Client: The target is a transglutaminase from Desulfovibrionaceae, possibly just one domain: MLFKPPPIKKSAPKPRKRVAASKGPLKDTKGNIRLFRTIELKGKNKTLARWKRIVDKMAVHKQLYLSNSLPTSGKNQQKRWKQFKSTVVSKSRMQQLRKVNTYFNNWPYRLDKENWGKQEYWASPPEFVKKSGDCEDYAIAKYYALRELGLSASSMRIVALMDNIRRLGHAVLVVYLNGDAWVLDNQTKLVLSHSKFSHYVPQFSVNETNRWAHIPVKKNQPASKPKK

The starting design is an 80-residue minibinder: MKRREAFIRLLFRLYRLLRKIPGDPDQMWYILEILKDDADGDKELLRQNFEFLKEFFRENGFPESEIRELERLFYEFLRQ

Computed backbone of the complex, before any changes:
Amino acid sequence: MLFKPPPIKKSAPKPRKRVAASKGPLKDTKGNIRLFRTIELKGKNKTLARWKRIVDKMAVHKQLYLSNSLPTSGKNQQKRWKQFKSTVVSKSRMQQLRKVNTYFNNWPYRLDKENWGKQEYWASPPEFVKKSGDCEDYAIAKYYALRELGLSASSMRIVALMDNIRRLGHAVLVVYLNGDAWVLDNQTKLVLSHSKFSHYVPQFSVNETNRWAHIPVKKNQPASKPKK
Amino acid sequence: MKRREAFIRLLFRLYRLLRKIPGDPDQMWYILEILKDDADGDKELLRQNFEFLKEFFRENGFPESEIRELERLFYEFLRQ
Repeated sequence: MLFKPPPIKKSAPKPRKRVAASKGPLKDTKGNIRLFRTIELKGKNKTLARWKRIVDKMAVHKQLYLSNSLPTSGKNQQKRWKQFKSTVVSKSRMQQLRKVNTYFNNWPYRLDKENWGKQEYWASPPEFVKKSGDCEDYAIAKYYALRELGLSASSMRIVALMDNIRRLGHAVLVVYLNGDAWVLDNQTKLVLSHSKFSHYVPQFSVNETNRWAHIPVKKNQPASKPKK
Repeated sequence: MKRREAFIRLLFRLYRLLRKIPGDPDQMWYILEILKDDADGDKELLRQNFEFLKEFFRENGFPESEIRELERLFYEFLRQ
């Protein structure tokens, strides 16, 4: 039996089939958060090649705009980021989440195909700022912005999911803070609890060290013989 | 050889249970890939993930007899 990762599906204008939404509890029996009401399996292994490229690149940069090869427009972007960061560094973590979400949501949205000539290219934060990206590119930029503000990798995940209302693949940043999981989404300036997104069905999630598979839970689902 | 055969037996039984649950087929693939990676590198994480899978099957109404059989295959694999 062949165990290969399916390709990460990029949104296309045409809606896709709905998937079964998770109906399970928000927490397990030990009180741990069940992100989007799913059961999670944690892997320590190497992440997707697309994500690994970004992690390796950001390990060299250390900062969002640390590069001596930036063009003049890159220097303006670096100044803009430094100015923004100085306005938020003293704010509460929740305020930082909201302001980071708004800051990066103001970049124009583009599909990966239009931007990089590849259907499933994940842009690093410098690439995102230089060219606008897809929904995962917004999540990646916010991830590293919050890393630079002092949040740990262990408190954050980039989540690939199906949006059952829009019927498109989507990606968001999730931040664990104050006993909840907060969603930074390029589709809204609001930073809301994951519990408010019953139409989001995660497929997998990643951070710098781990990946997770997500399993939806259905109430009162009998164990029955399927028909072929 | 014995270890690989035991693991294949475990994964095949797990696959048969997972396909009974409506959902995105890609999620089943992600589950199996994580377990494969754990089996190669981190037995404690594998045990933790297996406990979460048993909880998942119980919450989805699978009979305890099926869960115990899966558990038997799991510990058979671990003893290799």

What is the site like?

Consultant: Binder helices 2 and 3 lie against target strands, where nonpolar Ile39, Leu41, Ala213 and Ile215 are bordered by polar and charged residues. All structures and outcomes here are computed, and none comes from an assay. Mutations are always in the binder, and the contact partners I name are the target's.

Client: What does Y15W do?

Consultant: Tyr15, in helix 1, has no lasting target contact. The candidate ranks about the same. Tryptophan finds no steady partner either, which probably explains it.

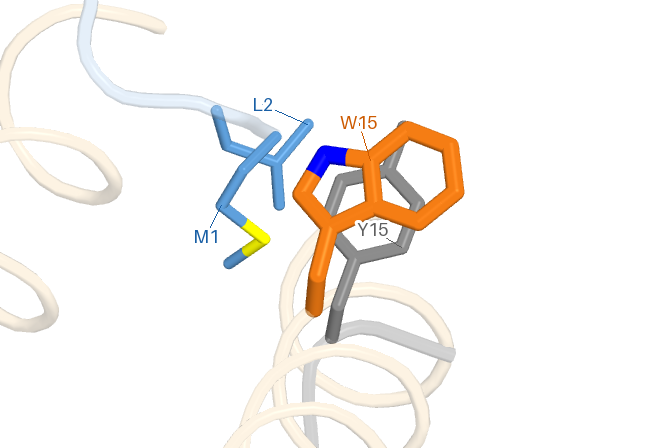
Y15W with target Met1 and Leu2; the old side chain is gray, the new one orange and the target's residues blue. Only one of the repeated predictions is pictured each time, with dashes for its possible hydrogen bonds; the text goes by what most predictions agree on, which may be fewer bonds.

Client: And R16P, D26E, Y30N and G41N?

Consultant: In helix 2, Asp26 touches Pro6, and Tyr30 meets Pro6, Gln203 and Phe204; binder Arg16 and Gly41 lack steady partners. This ranks higher and becomes the best design so far. Glu26 leaves Pro6, Asn30 only grazes the strands, and binder Ile21 gains Ile215. Several other contacts disappear, so the gain has no clear explanation.

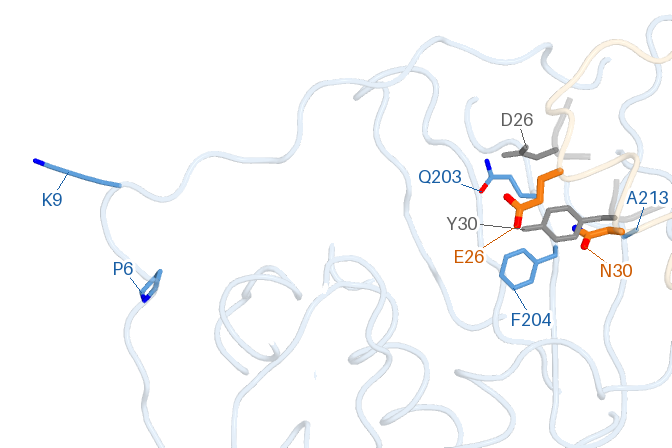
Y30N and D26E with target Pro6, Gln203, Phe204 and Ala213.

Client: Building on that, D24N, N30L, E33Q and I34N?

Consultant: Loop residue Asp24 hydrogen-bonds to Gln203, which Asn30 brushes. In helix 2, Glu33 pairs with Arg211, and Ile34 nestles against Leu41, Gly43, Trp212 and Ala213. The candidate ranks far lower, with no reliable placement. Polar asparagine may suit that nonpolar patch poorly, but no mutation is isolated.

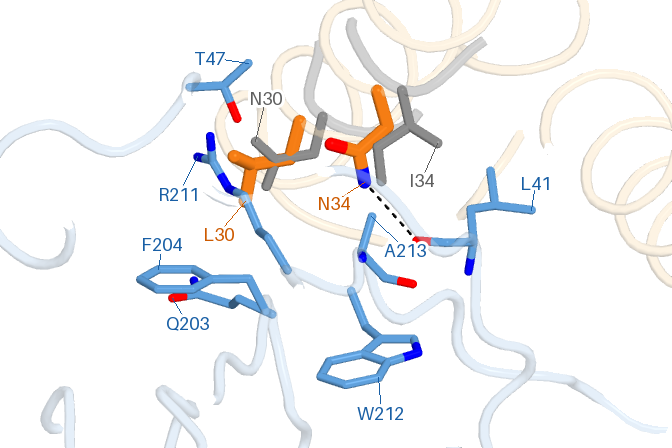
I34N and N30L with target Leu41, Gln203, Trp212 and Ala213.

Client: What about E33N and N60D?

Consultant: Glu33 has its Arg211 salt bridge, and Asn60, in helix 3, bonds to the Lys218 backbone. Predicted binding hardly changes, so neither is kept. Asn33 touches Phe3 and Asp60 pairs with Lys218, perhaps trading one salt bridge for another.

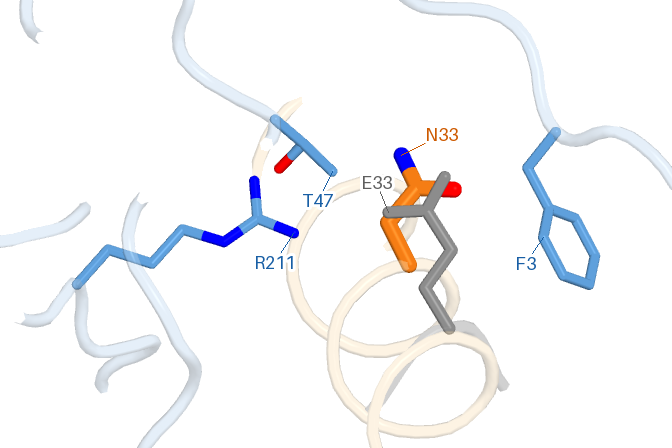
E33N with target Phe3, Thr47 and Arg211.

Client: N49H with E59L?

Consultant: In helix 3, Asn49 rests on Leu41 and bonds to the Lys42 backbone, while Glu59 pairs with Arg34. This is expected to be a much weaker binder, and its position is uncertain. Losing either polar interaction could contribute.

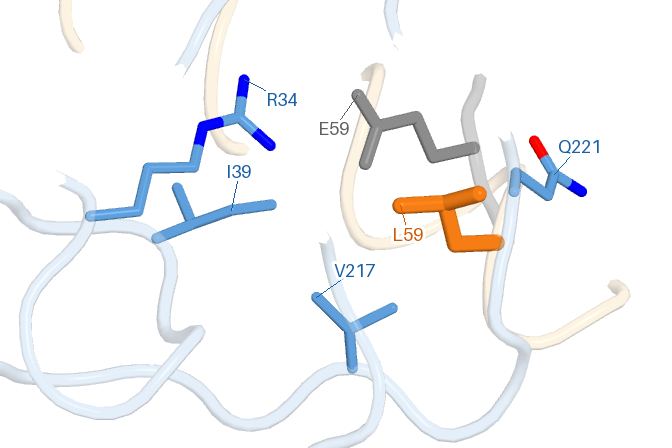
E59L with target Arg34, Ile39, Val217 and Gln221.

Client: How does E33D fare alone?

Consultant: Glu33 still pairs with Arg211. Shortening it is predicted to improve binding, and the mutation is kept. Asp33 retains the salt bridge, and binder Ile21 gains Pro216. The shorter acid may hold the same pairing with less flexibility to lose.

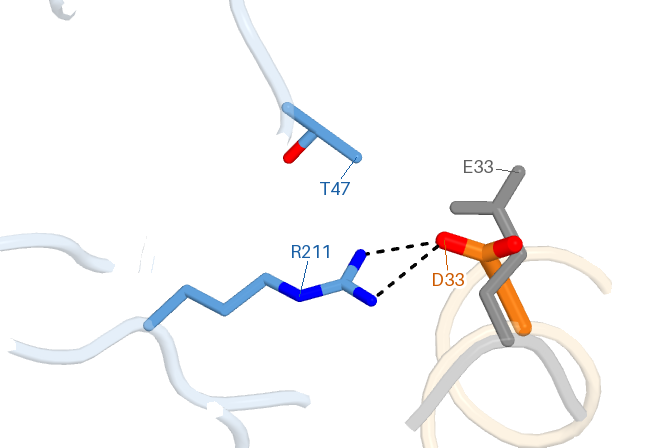
E33D with target Thr47 and Arg211.

Client: And L45A with E59A?

Consultant: Leu45, in helix 3, covers Lys42, Gly43 and Lys44; Glu59 engages Arg34 and Gln221. The candidate ranks far lower. Neither alanine holds a contact, and binder Asp24 and Asn30 lose hydrogen bonds to Gln203. That suggests a wider loosening, which I can't assign to either mutation.

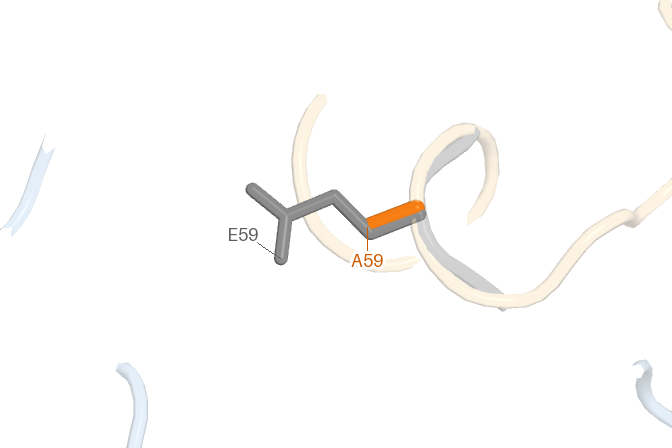
E59A, with the old binder laid onto the new pose and no target residue near enough to draw.

Client: What of I31V and F52K?

Consultant: Ile31, in helix 2, sits against Leu41 and Ile215, while Phe52, in helix 3, skims Ile39, Glu40 and Leu41. The pair ranks higher and is carried forward. Val31 keeps both partners; Lys52 lies along Leu41 and bonds to the Glu40 backbone. Lysine plausibly suits the strand's polar backbone better, though valine may contribute.

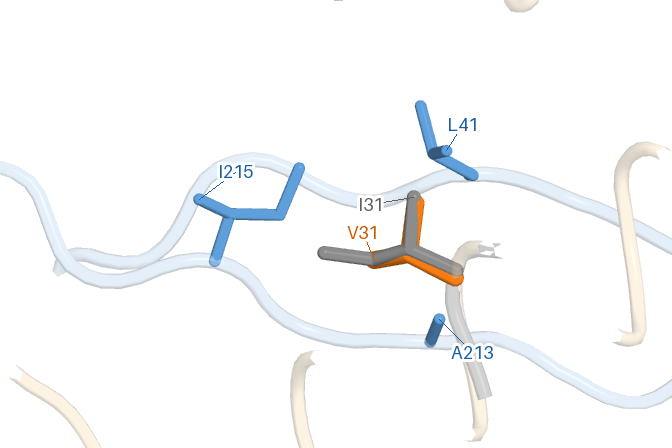
I31V with target Leu41, Ala213 and Ile215.

Client: E55M and E59D?

Consultant: Both helix 3 glutamates form salt bridges with Arg34. The ranking holds about level, so the best design so far stands. Met55 has no steady partner and Asp59 only brushes Gln221 and Pro222, suggesting those bridges are dispensable.

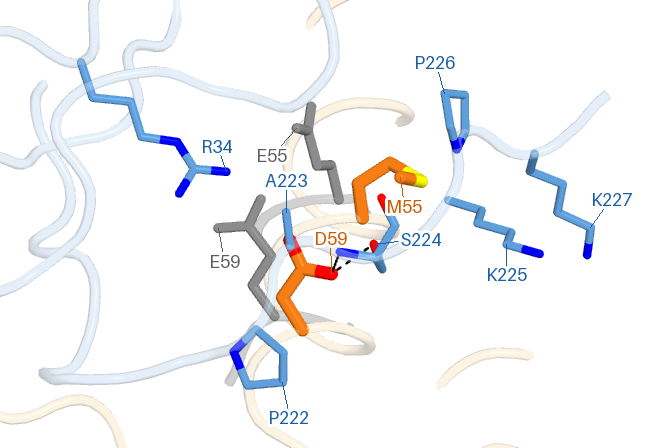
E59D and E55M with target Arg34 and Pro222 through Lys227.

Client: How about L35Y, L45V, N49S and L53F?

Consultant: Binder Leu35, Asn49 and Leu53 converge on Leu41 from helices 2 and 3; Asn49 and Leu45 also contact Lys42. These mutations are predicted to impair binding severely, leaving no dependable pose. The rings may crowd target Leu41, and serine may fall short of the Lys42 backbone.

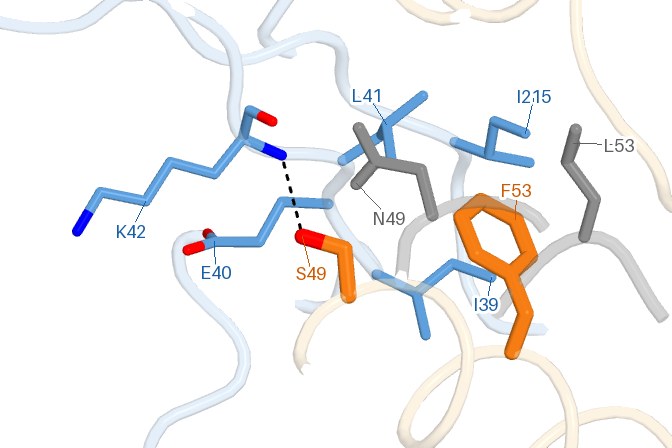
N49S and L53F with target Ile39 through Lys42 and Ile215.

Client: And I34V by itself?

Consultant: Ile34 spans Leu41 to Gly43 and Arg211 to Ala213. Expected binding is similar, and isoleucine stays. Val34 retains Leu41, Arg211 and Ala213, and binder Val31 picks up Ala213, apparently enough to offset the missing carbon.

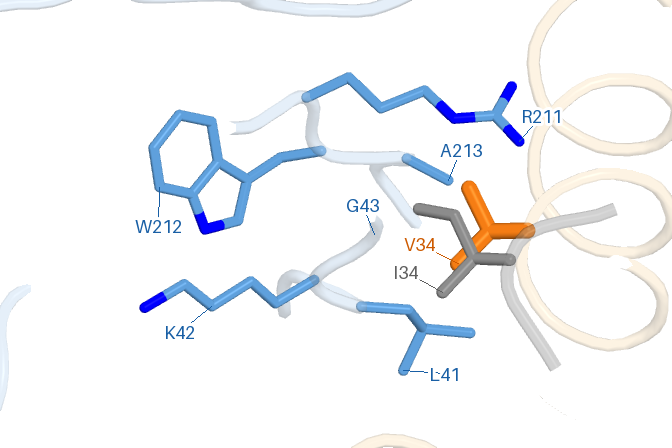
I34V with target Leu41 through Gly43 and Arg211 through Ala213.

Client: D33S, D42R, L53W and E55K?

Consultant: Asp33, loop residue Asp42 and Glu55 pair with Arg211, Lys44 and Arg34 respectively, and Leu53 touches Leu41. The candidate ranks far lower and cannot be placed with confidence. Charge repulsion, lost salt bridges and tryptophan's bulk are all possible causes.

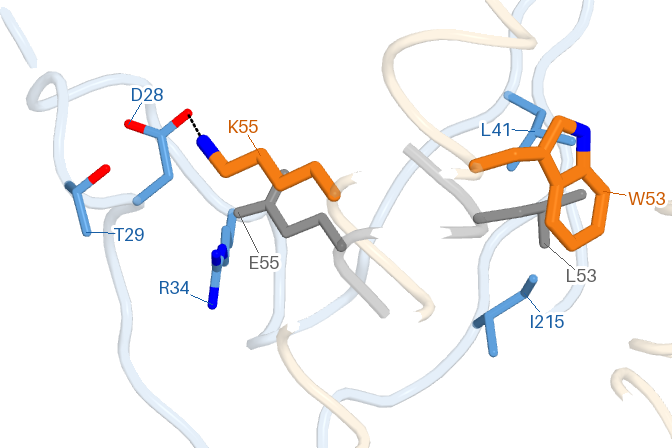
E55K and L53W with target Arg34, Leu41 and Ile215.

Client: What happens with L45G and N60F?

Consultant: Leu45 lies on Lys42 and Gly43, and Asn60 bonds to the Lys218 backbone. The rank is essentially unchanged, and neither is adopted. Gly45 loses contact and Phe60 merely grazes Lys218, so neither original side chain seems essential.

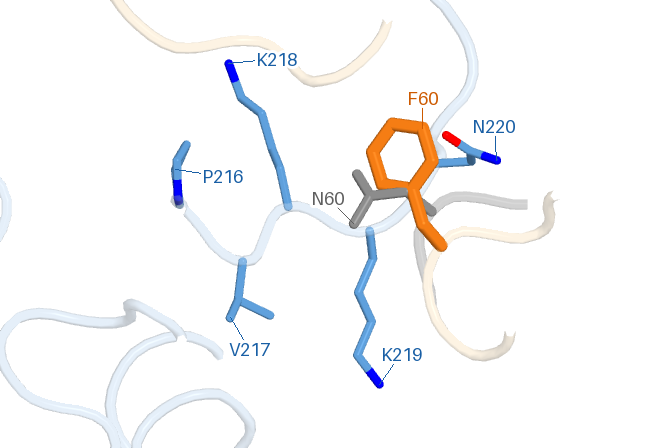
N60F with target Pro216 through Asn220.

Client: And D24T with N60Y?

Consultant: Asp24 touches Val19 and hydrogen-bonds to Gln203; Asn60 has its Lys218 bond. This is expected to be a stronger binder and becomes the best design so far. Thr24 keeps the Gln203 bond, while Tyr60 has no stable partner. The binder shifts, bringing its Gln27 against Gln203 and its Val31 against Ala213. That reseating may explain the gain, though neither mutation is isolated.

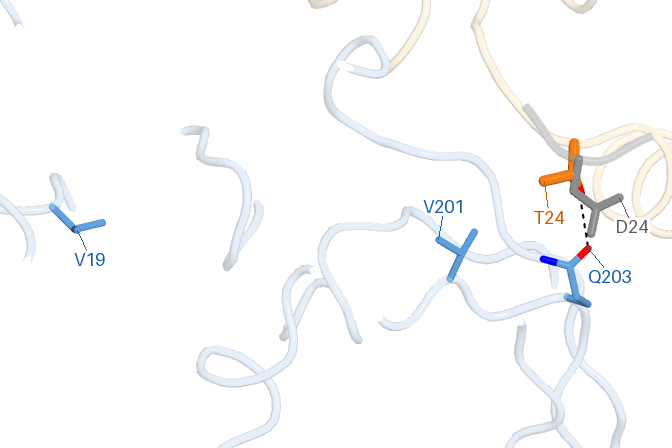
D24T with target Val19, Val201 and Gln203.

Client: V31R and I34F?

Consultant: Val31 contacts Leu41, Ala213 and Ile215, and Ile34 spans the same strands. The pair ranks far lower. The pose moves: Arg31 reaches Ile215 and the His214 backbone, Phe34 retains only Leu41, and Thr24 loses its Gln203 bond. The larger side chains probably don't fit the original seating.

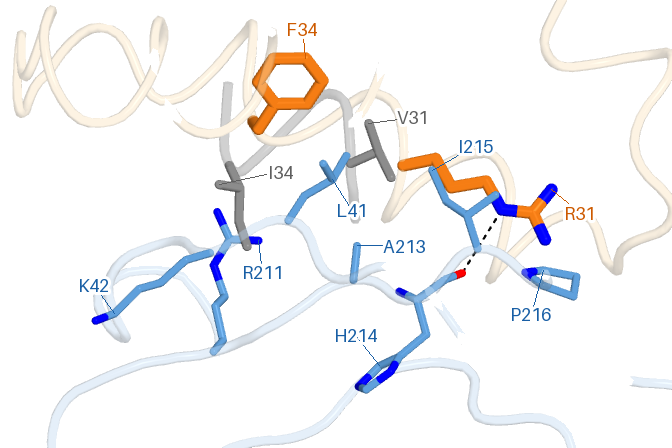
I34F and V31R with target Leu41, Ala213, His214 and Ile215.

Client: What about P22I and D37G?

Consultant: Loop residue Pro22 skims Pro216 and Lys218, and Asp37, in helix 2, touches Lys46. Predicted binding is about equal, so neither is kept. Ile22 reaches Ile215 in a shifted pose, but Gly37 has no partner, and binder Val31 and Leu53 leave Leu41. Gains and losses may cancel.

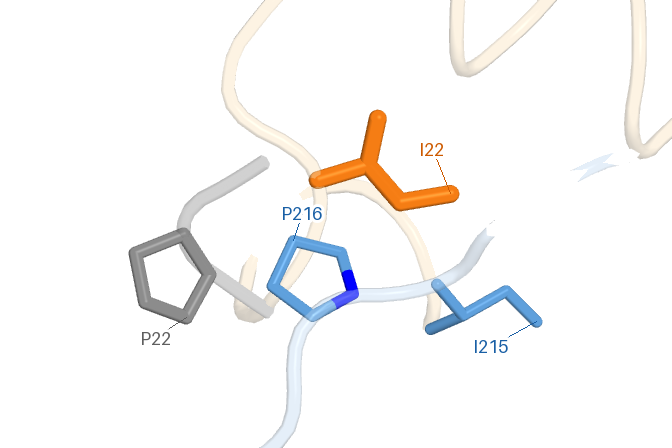
P22I with target Ile215 and Pro216, the old binder laid onto the new pose.

Client: And F56M?

Consultant: Phe56, in helix 3, presses against Ile39, Ile215 and Val217. The candidate ranks much the same, and phenylalanine stays. Met56 keeps Ile39 and Ile215, suggesting that nonpolar bulk serves without a ring.

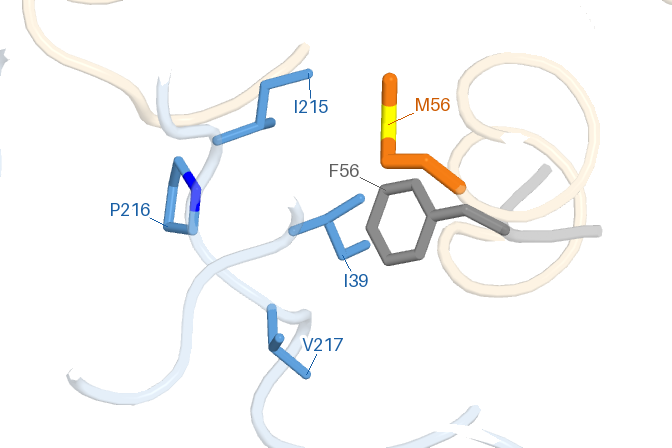
F56M with target Ile39, Ile215, Pro216 and Val217.

Client: Which design is best overall?

Consultant: The one carrying R16P, D24T, D26E, Y30N, I31V, E33D, G41N, F52K and N60Y. It ranks far higher than the start, with a confidently predicted interface: MKRREAFIRLLFRLYPLLRKIPGTPEQMWNVLDILKDDADNDKELLRQNFEKLKEFFREYGFPESEIRELERLFYEFLRQ

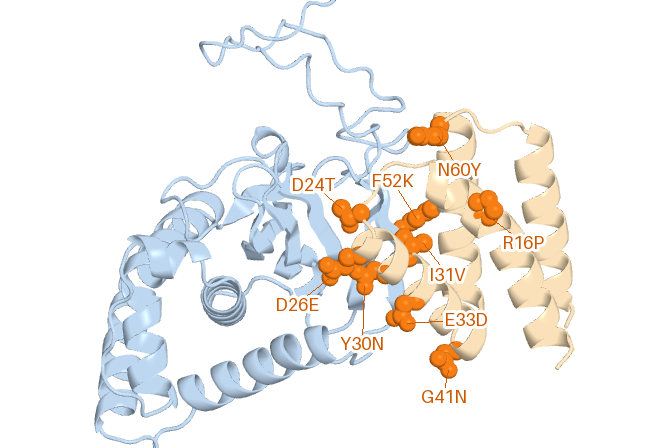
The final complex, with the target pale blue, the binder pale orange and side chains that differ from the start as orange spheres.

Client: So what does this target want from a binder?

Consultant: The predictions favor a snug nonpolar core over target Leu41, Ala213 and Ile215. The binder supplies valine at 31, isoleucine or valine at 34, leucines at 35 and 53, and phenylalanine or methionine at 56.

Around it, they favor hydrogen bonds: binder Gln27, Asn30, Asn49 and Lys52 reach the backbone of target Pro202, Gln203, Lys42 and Glu40 respectively, and Thr24 bonds to Gln203. Acids suit the basic rim, with binder Asp33, preferred over glutamate, facing Arg211 and Lys46, and Asp42 facing Lys44. Binder positions 15 and 60 look tolerant.

The warnings come from combined mutations, so each is tentative. The predictions favor avoiding bulkier residues at binder positions 31, 34, 35 and 53, a polar residue at 34, replacement of Asn49, and positive charges facing target Lys44 or Arg34.